Interviewer: The target is NGG1p interacting factor NIF3, with this sequence: MYSLVFYVPETHLEVVKDAVFAVGGGQIGDYEKCCWQTLGQGQFKPTANATPFIGEAGGDVESVDEYRVEMVLKSELKVQVVTALKSAHPYEEVAYHLISIET

The starting minibinder is: GRARRYREARESLLEELEENFGISEPLLPVFQNQLERLERAAERGDEKRARRAVRDFVELARFFNPDPDEEALEALFERLKENYSPELSFLFQ

Folding the sequences together gives this model.
């Protein structure tokens, strides 16, 4: 099993979640679309080489409202789930991580 | 204009994916995102990102269709080529 955490702006929250669910993310027994989400603030500073969705290359630190989304997935679905996440996400560089877990 | 042409191209391609490739509705935004990346890259003259967006679009159609029709995938690629050709002719030659 993996625990998946990703960060997404509100504008794409539901579409990214739905893409990840459609390929089997967030399944727990007979339940699907299982996740936890928390609205918070993220920050980043684009380097001179960045092509940012928000802010400017080489600009100041940007602070943005975004959701932290957490769910579990079966290990065999890793490639499909990560592919759906990255492909639906508005950002060129997607902030996410996986942690191997036992349940 | 260009914006209308791009919007009509996106709508047509997404409909084809759902009807002919068995792509479920929740996954259609995946493909819309690639087309929008392609369009932004085309507007900026960013050949590298445009090539990546075209490749990703076709590969995602294959990836999310467990039994892909290769003729349909080739037709999909030709549709991309036709709809975006004036700005992106370098991708297809």
């Amino acid at each position: 099993m993996y625990s998946l955490v990703f960060y997404v702006p509100e504008t794409h929250l539901e579409v990214v979640k739905d893409a990840v669910f459609a390929v089997g993310g967030g399944q727990i027994g007979d339940y699907e679309k299982c996740c936890w989400q928390t609205l918070g603030q993220g920050q980043f500073k684009p380097t001179a080489n960045a092509t940012p969705f928000i802010g400017e290359a080489g600009g100041d630190v940007e602070s943005v409202d975004e959701y932290r989304v957490e769910m579990v997935l079966k290990s065999e679905l890793k490639v499909q789930v990560v592919t759906a996440l990255k492909s639906a996400h508005p950002y060129e560089e997607v902030a996410y991580h996986l942690i191997s877990i036992e349940t | 204009g260009r914006a209308r042409r791009y919007r009509e191209a996106r709508e047509s391609l997404l409909e084809e994916l759902e009807e002919n490739f068995g792509i479920s509705e929740p996954l259609l935004p995946v493909f819309q995102n690639q087309l929008e990346r392609l369009e932004r890259a085309a507007e900026r003259g960013d050949e590298k990102r445009a090539r990546r967006a075209v490749r990703d679009f076709v590969e995602l159609a294959r990836f999310f269709n467990p039994d892909p029709d290769e003729e349909a995938l080739e037709a999909l690629f030709e549709r991309l080529k036709e709809n975006y050709s004036p700005e992106l002719s370098f991708l297809f030659q």

Designer: Every structure and binding outcome here is computed rather than measured.

Interviewer: I only have budget for candidates that improve binding. Does a binder with Arg44Asn, Leu60Gln and Phe63His qualify?

Designer: It doesn't; predicted binding falls sharply. In the binder's third helix, Leu60 rests against target Ser87 and Phe63 against target Val79, Gln80 and Thr83, while Arg44 in its second helix grazes target Thr51. The candidate has no reliable placement on the target. Making two packing residues more polar may be responsible, but the edits aren't separated.

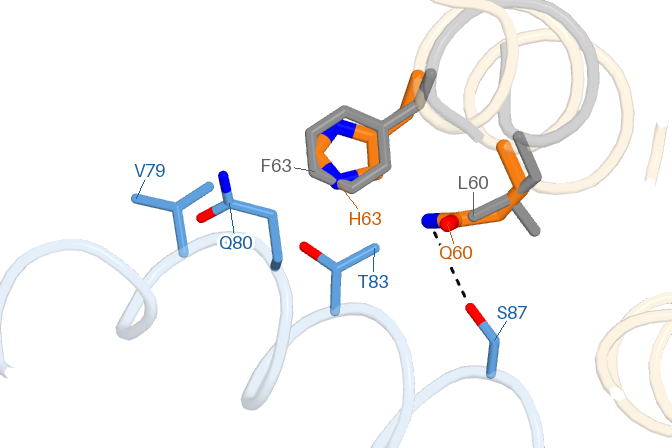
Phe63His and Leu60Gln, old side chains gray and new ones orange, with target Val79, Gln80, Thr83 and Ser87 in blue. Each close-up shows one of several predicted models, with close polar atoms joined by dashes; the text follows the consensus of the predictions, so the two can differ.

Interviewer: We are deciding which designs to keep. Should Pro29Leu bind worse than the starting design?

Designer: Yes, far worse in the prediction. Pro29, in the binder's second helix, lies against target Val15. With leucine no convincing complex emerges, so there are no new contacts to explain why.

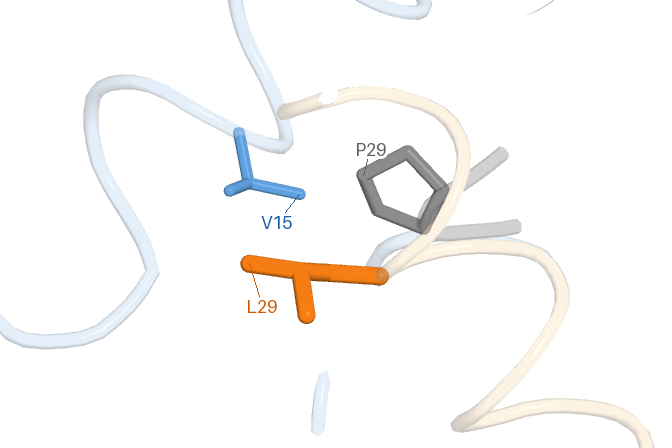
Pro29Leu with target Val15.

Interviewer: Would a candidate with Gln34Gly, Arg37Tyr and Leu60Phe be preferred?

Designer: No, the starting design is predicted to bind far better. Binder Gln34 hydrogen-bonds to the target backbone at Ser87, binder Arg37 does so at His89 and Tyr91, and binder Leu60 meets target Ser87. After the edits, the binding arrangement is uncertain. Lost bonds, a helix loosened by glycine or a bulkier ring could each contribute.

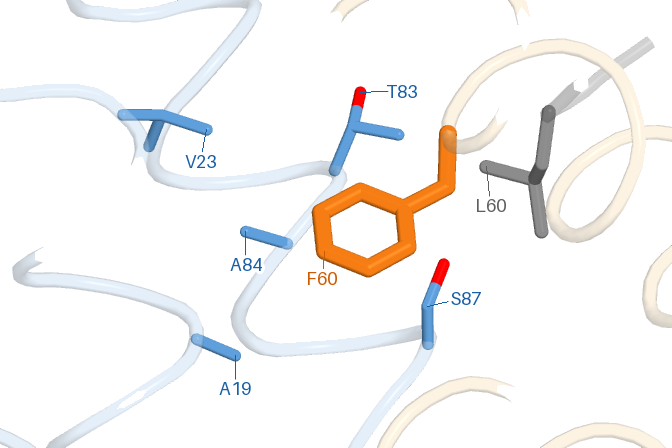
Leu60Phe with target Ala19, Val23, Thr83, Ala84 and Ser87.

Interviewer: Suppose Glu59Leu, Phe64Tyr and Leu80Val were present. Would this become a poorer binder?

Designer: No, a better one by prediction, and it becomes the best design so far. In the binder's third helix, Phe64 sits against target Val23, Thr83 and Ala84. Tyrosine lies against target Ala22 and Val23 and hydrogen-bonds to the backbone of target Ala19. A ring tipped with a hydroxyl plausibly suits this patch, where small nonpolar side chains leave the backbone accessible.

Binder Arg40 also gains a salt bridge to target Glu92, while binder Pro26 and Leu27 lose some packing. Binder positions 59 and 80 make no lasting contact before or after, so tyrosine is the likeliest contributor, though it isn't isolated. All three edits carry forward.

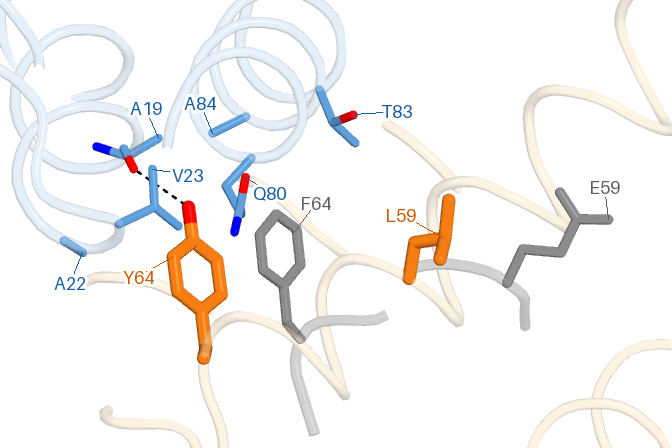
Phe64Tyr and Glu59Leu with target Ala19, Ala22, Val23, Gln80, Thr83 and Ala84.

Interviewer: Is this binder improved by Glu78Arg?

Designer: It appears not; predicted binding hardly changes. The edit reverses a charge in the binder's fourth helix, where neither side chain steadily engages the target. Glutamate stays.

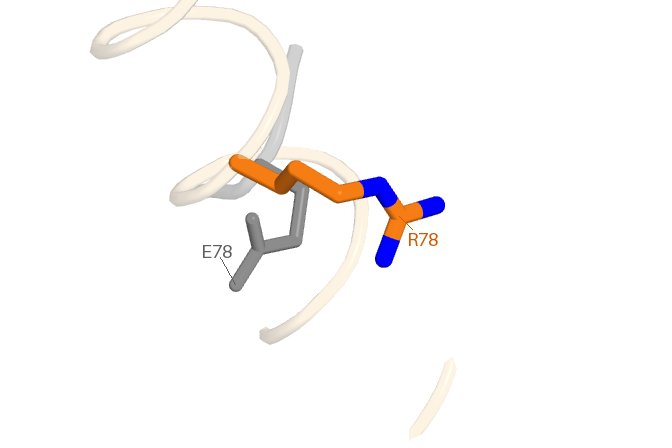
Glu78Arg, with no target residue close enough to draw.

Interviewer: Does Asn33Met earn a place in my budget?

Designer: It doesn't; computed binding drops steeply. Asn33, in the binder's second helix, hydrogen-bonds to the backbone of target Ser87 and His89. Methionine lacks the amide that makes those bonds, which may be why the candidate finds no dependable fit.

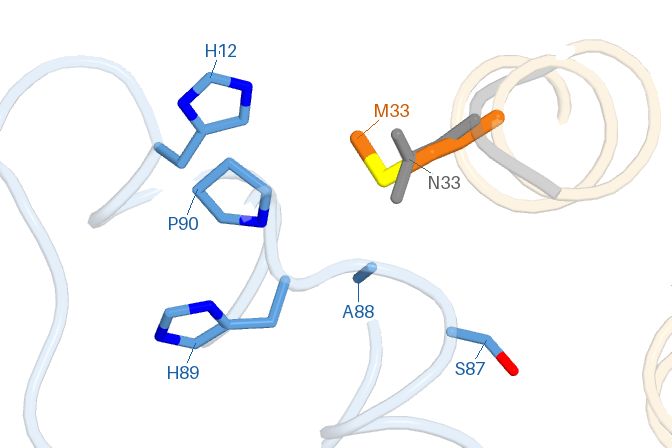
Asn33Met with target His12, Ser87, Ala88, His89 and Pro90.

Interviewer: Should Ala53Tyr bind worse than the best design so far?

Designer: No, it is predicted to bind better, and the edit carries forward. Alanine at this position in the binder's third helix has no steady partner, whereas tyrosine hydrogen-bonds to target Glu92. The longer side chain probably spans the gap, offering its hydroxyl to that acidic loop residue.

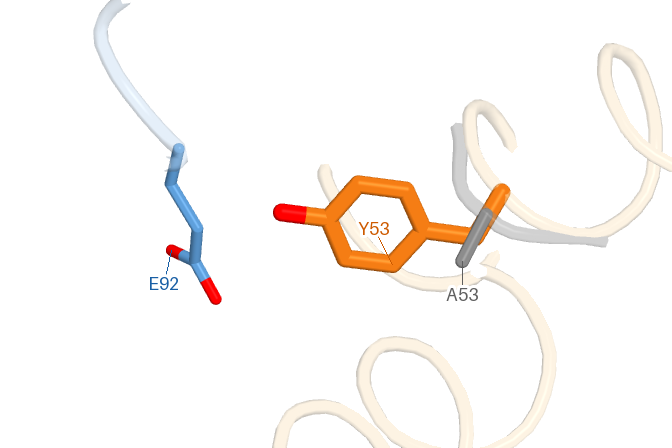
Ala53Tyr with target Glu92.

Interviewer: Would Ser89Ala be preferred over that design?

Designer: No; neither is expected to bind better, so serine stays. This position in the binder's fifth helix makes no regular target contact with or without the hydroxyl.

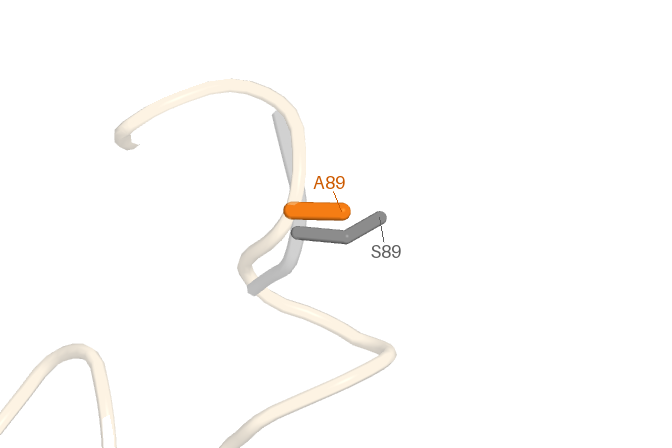
Ser89Ala, with no target residue near enough to show.

Interviewer: Suppose Asn33Leu were present. Would the binder be poorer?

Designer: Yes, poorer in the prediction. Leucine leans on target Ala88 but gives up asparagine's bonds to the backbone of target Ser87 and His89. Binder Arg37 gains backbone bonds to target Ser87 and Pro90 while losing contact with target Glu92. Since methionine also does worse, binder position 33 seems to need hydrogen bonding more than nonpolar packing.

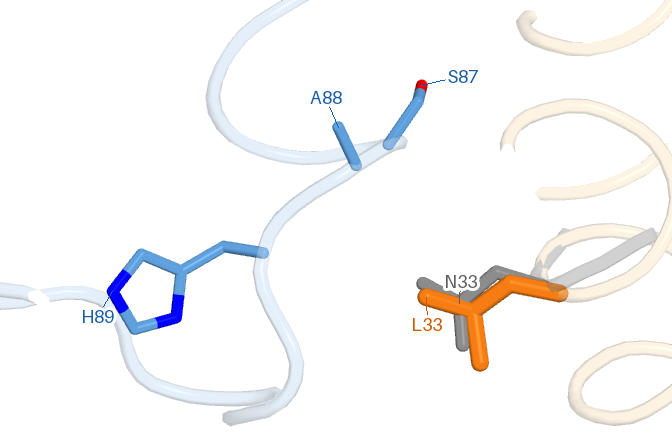
Asn33Leu with target Ser87, Ala88 and His89.

Interviewer: Is the binder improved by Tyr64Ser?

Designer: It appears not; modelled binding worsens greatly. Tyrosine bonds to the backbone of target Ala19 and covers target Ala19, Ala22 and Val23. Serine holds none of these contacts, and binder Leu60 slips off target Thr83 and Ser87. A hydroxyl apparently does little without the ring's reach and surface.

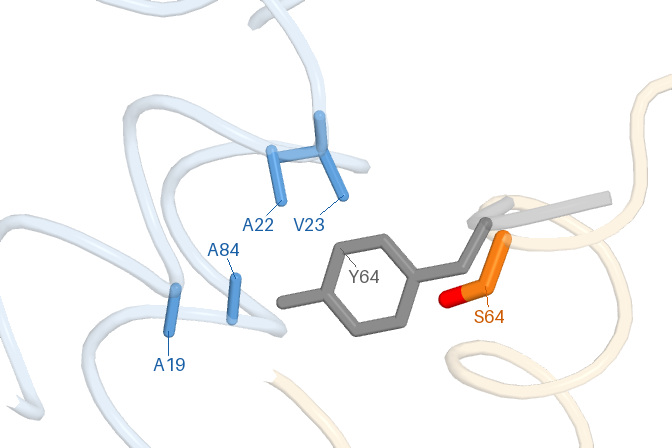
Tyr64Ser with target Ala19, Ala22, Val23 and Ala84.

Interviewer: If I can only afford improvements, does Val30Leu qualify?

Designer: It doesn't; predicted binding goes down a long way. Val30, in the binder's second helix, nestles against target Ser87 and Ala88, while leucine meets target Ala19 instead. Binder Asn33 loses its bond to target His89, and binder Leu27 and Leu60 lose packing. The space seems too tight for an extra carbon and different branching.

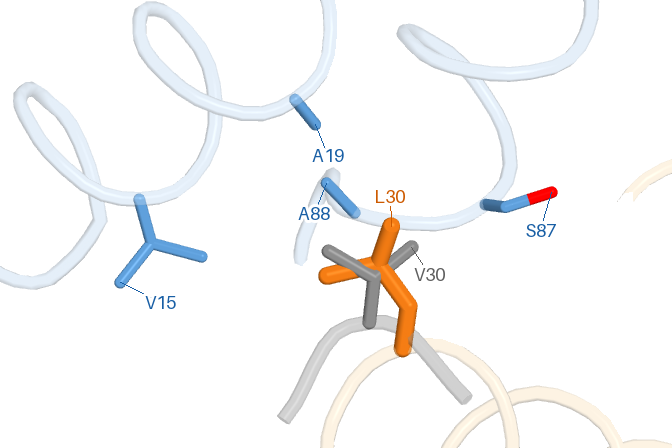
Val30Leu with target Val15, Ala19, Ser87 and Ala88.

Interviewer: Should we expect Tyr64Arg to bind worse than the best design so far?

Designer: Yes, the prediction is much worse. Arginine only brushes target Ala22, giving up tyrosine's packing and its bond to target Ala19. Binder Asn33 again loses its bond to target His89. A flexible, charged side chain is probably a poor substitute for a ring on this nonpolar patch.

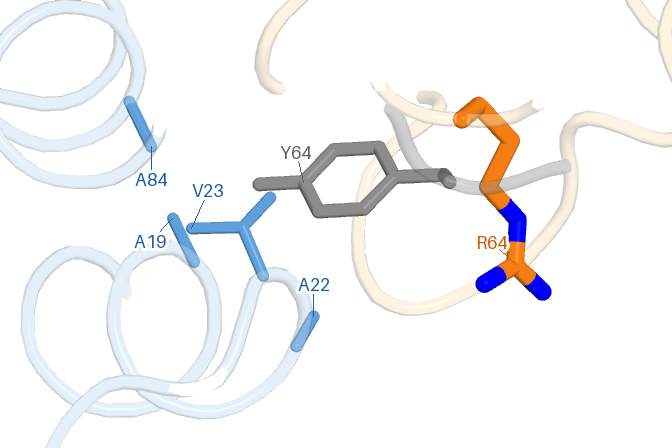
Tyr64Arg with target Ala19, Ala22, Val23 and Ala84.

Interviewer: Would Pro29Leu be preferred when made on the best design so far?

Designer: No; predicted binding is about equal, so proline stays. Proline now only skims target Val15. Leucine contacts it more fully, and binder Pro26 picks up target Asp18, without evident benefit. The same edit is very damaging in the starting design, so its effect seems to depend on the rest of the binder.

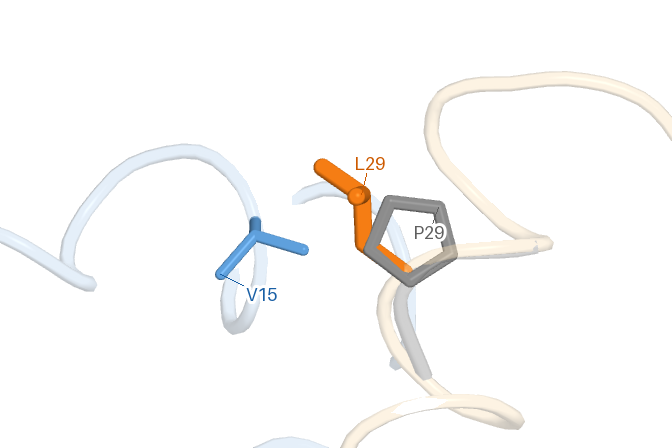
Pro29Leu beside target Val15.

Interviewer: Suppose Gln34Asn, Arg52Glu and Phe63Ile were present. Would that make a poorer binder?

Designer: Yes, a far poorer one as modelled. The shorter asparagine scarcely reaches target Ser87, where glutamine packs. Isoleucine keeps phenylalanine's contact with target Gln80 but trades target Thr83 for Val23, and binder Leu60 loses target Ser87. Binder position 52 has no stable contact either way. Disturbed packing is a plausible cause, but no single edit can be blamed.

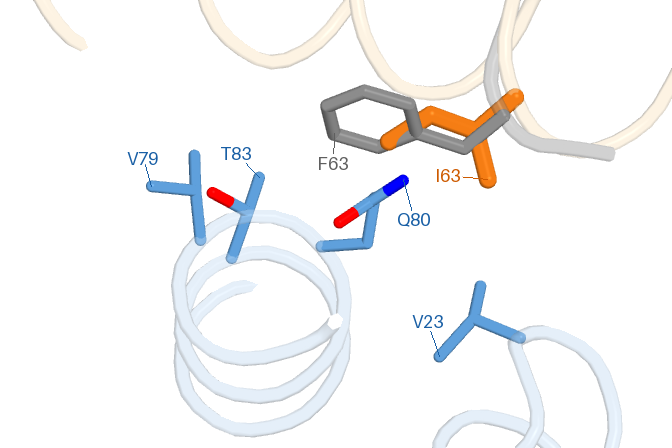
Phe63Ile with target Val23, Val79, Gln80 and Thr83.

Interviewer: Is the binder improved by Arg37His?

Designer: It appears so in the prediction, and this becomes the best design so far. From the binder's second helix, arginine bonds to the backbone of target Lys86, His89 and Tyr91 and touches target Glu92. Histidine keeps only the His89 bond but settles against target Pro90, Tyr91 and Glu92.

Binder Asn33 adds a backbone bond to target Ala88 and binder Val30 reaches target Ala19, although binder Leu60 leaves target Thr83 and Ser87. The compact ring may let the helix sit more snugly against the target's loop.

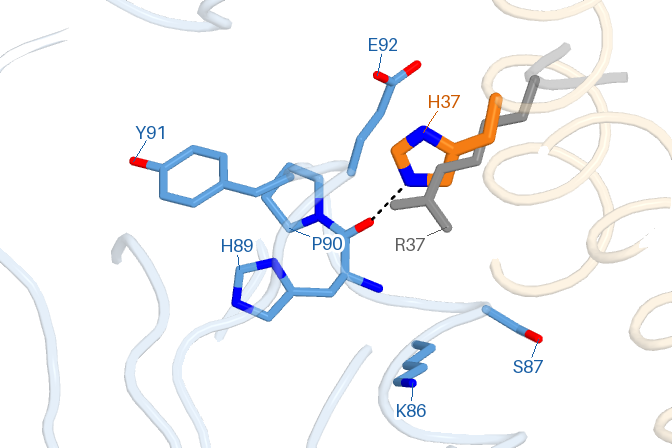
Arg37His with target Lys86, Ser87, His89, Pro90, Tyr91 and Glu92.

Interviewer: Does Pro29Glu qualify for my budget?

Designer: It doesn't; computed binding is flat. Glutamate, like proline, merely grazes target Val15, which offers its charge no partner. Binder Pro26 gains contact with target Asp18 and binder Gln34 bonds to target Ser87, with no clear advantage.

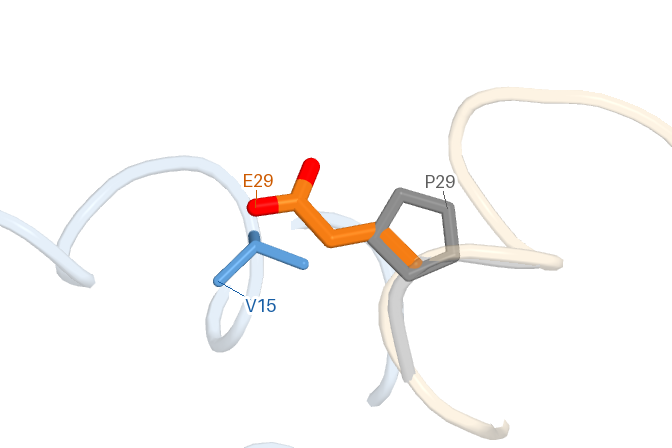
Pro29Glu with target Val15.

Interviewer: In choosing what to keep, should we expect Lys81Arg to bind worse?

Designer: No, the prediction is about the same, and lysine stays. One positive side chain replaces another in the binder's fourth helix, and neither holds on to the target.

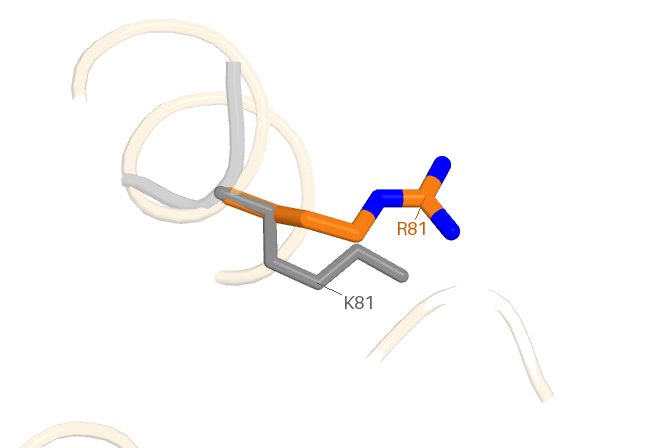
Lys81Arg, with no target residue within drawing distance.

Interviewer: Would a candidate with Asn65Ser, Ser85Ala and Glu87Asp be preferred?

Designer: No; neither design is predicted to bind better, so these edits are left out. Binder positions 65 and 85 lie in loops and 87 in the fifth helix, all without persistent target contacts before or after.

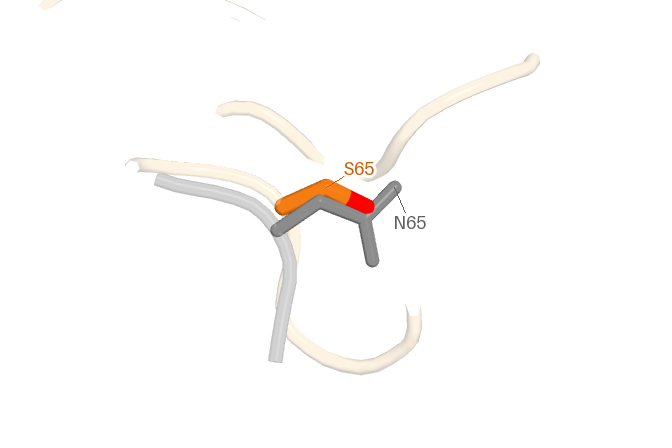
Asn65Ser, with no target residue close enough to show.

Interviewer: Which design is best overall?

Designer: The one carrying Arg37His, Ala53Tyr, Glu59Leu, Phe64Tyr and Leu80Val. It is predicted to bind far better than the start, with a confidently modelled interface. Its sequence is: GRARRYREARESLLEELEENFGISEPLLPVFQNQLEHLERAAERGDEKRARRYVRDFVLLARFYNPDPDEEALEALFERVKENYSPELSFLFQ

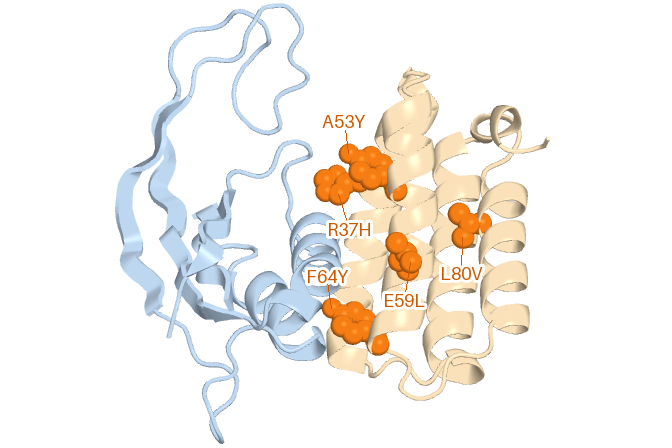
The whole final complex, target pale blue and binder pale orange, with side chains that differ from the start as orange spheres.

Interviewer: What does this target want from a binder?

Designer: The predictions favor an interface carried by the binder's second and third helices. On the second, they favor compact Val30 against target Ala19, Ser87 and Ala88, the amide of Asn33 bonding to the target backbone from Ser87 to His89, and the ring of His37 along the target loop from His89 to Glu92.

On the third helix, they favor Tyr64, whose ring covers target Ala22 and Val23 while it bonds to the backbone of target Ala19. Tyrosine also helps at binder position 53, although its bond to target Glu92 is not among the final design's steady contacts. There, binder Arg44 and Arg49 form salt bridges with target Glu92 and Glu93, respectively. Binder Gln34 and the nonpolar Leu60 and Phe63 supply packing that looks worth keeping, though they are only changed alongside other edits.

The predictions argue against enlarging binder Val30 to leucine, making Asn33 nonpolar, or replacing Tyr64 with something small or charged. Candidates that change only positions away from the interface leave predicted binding about where it is.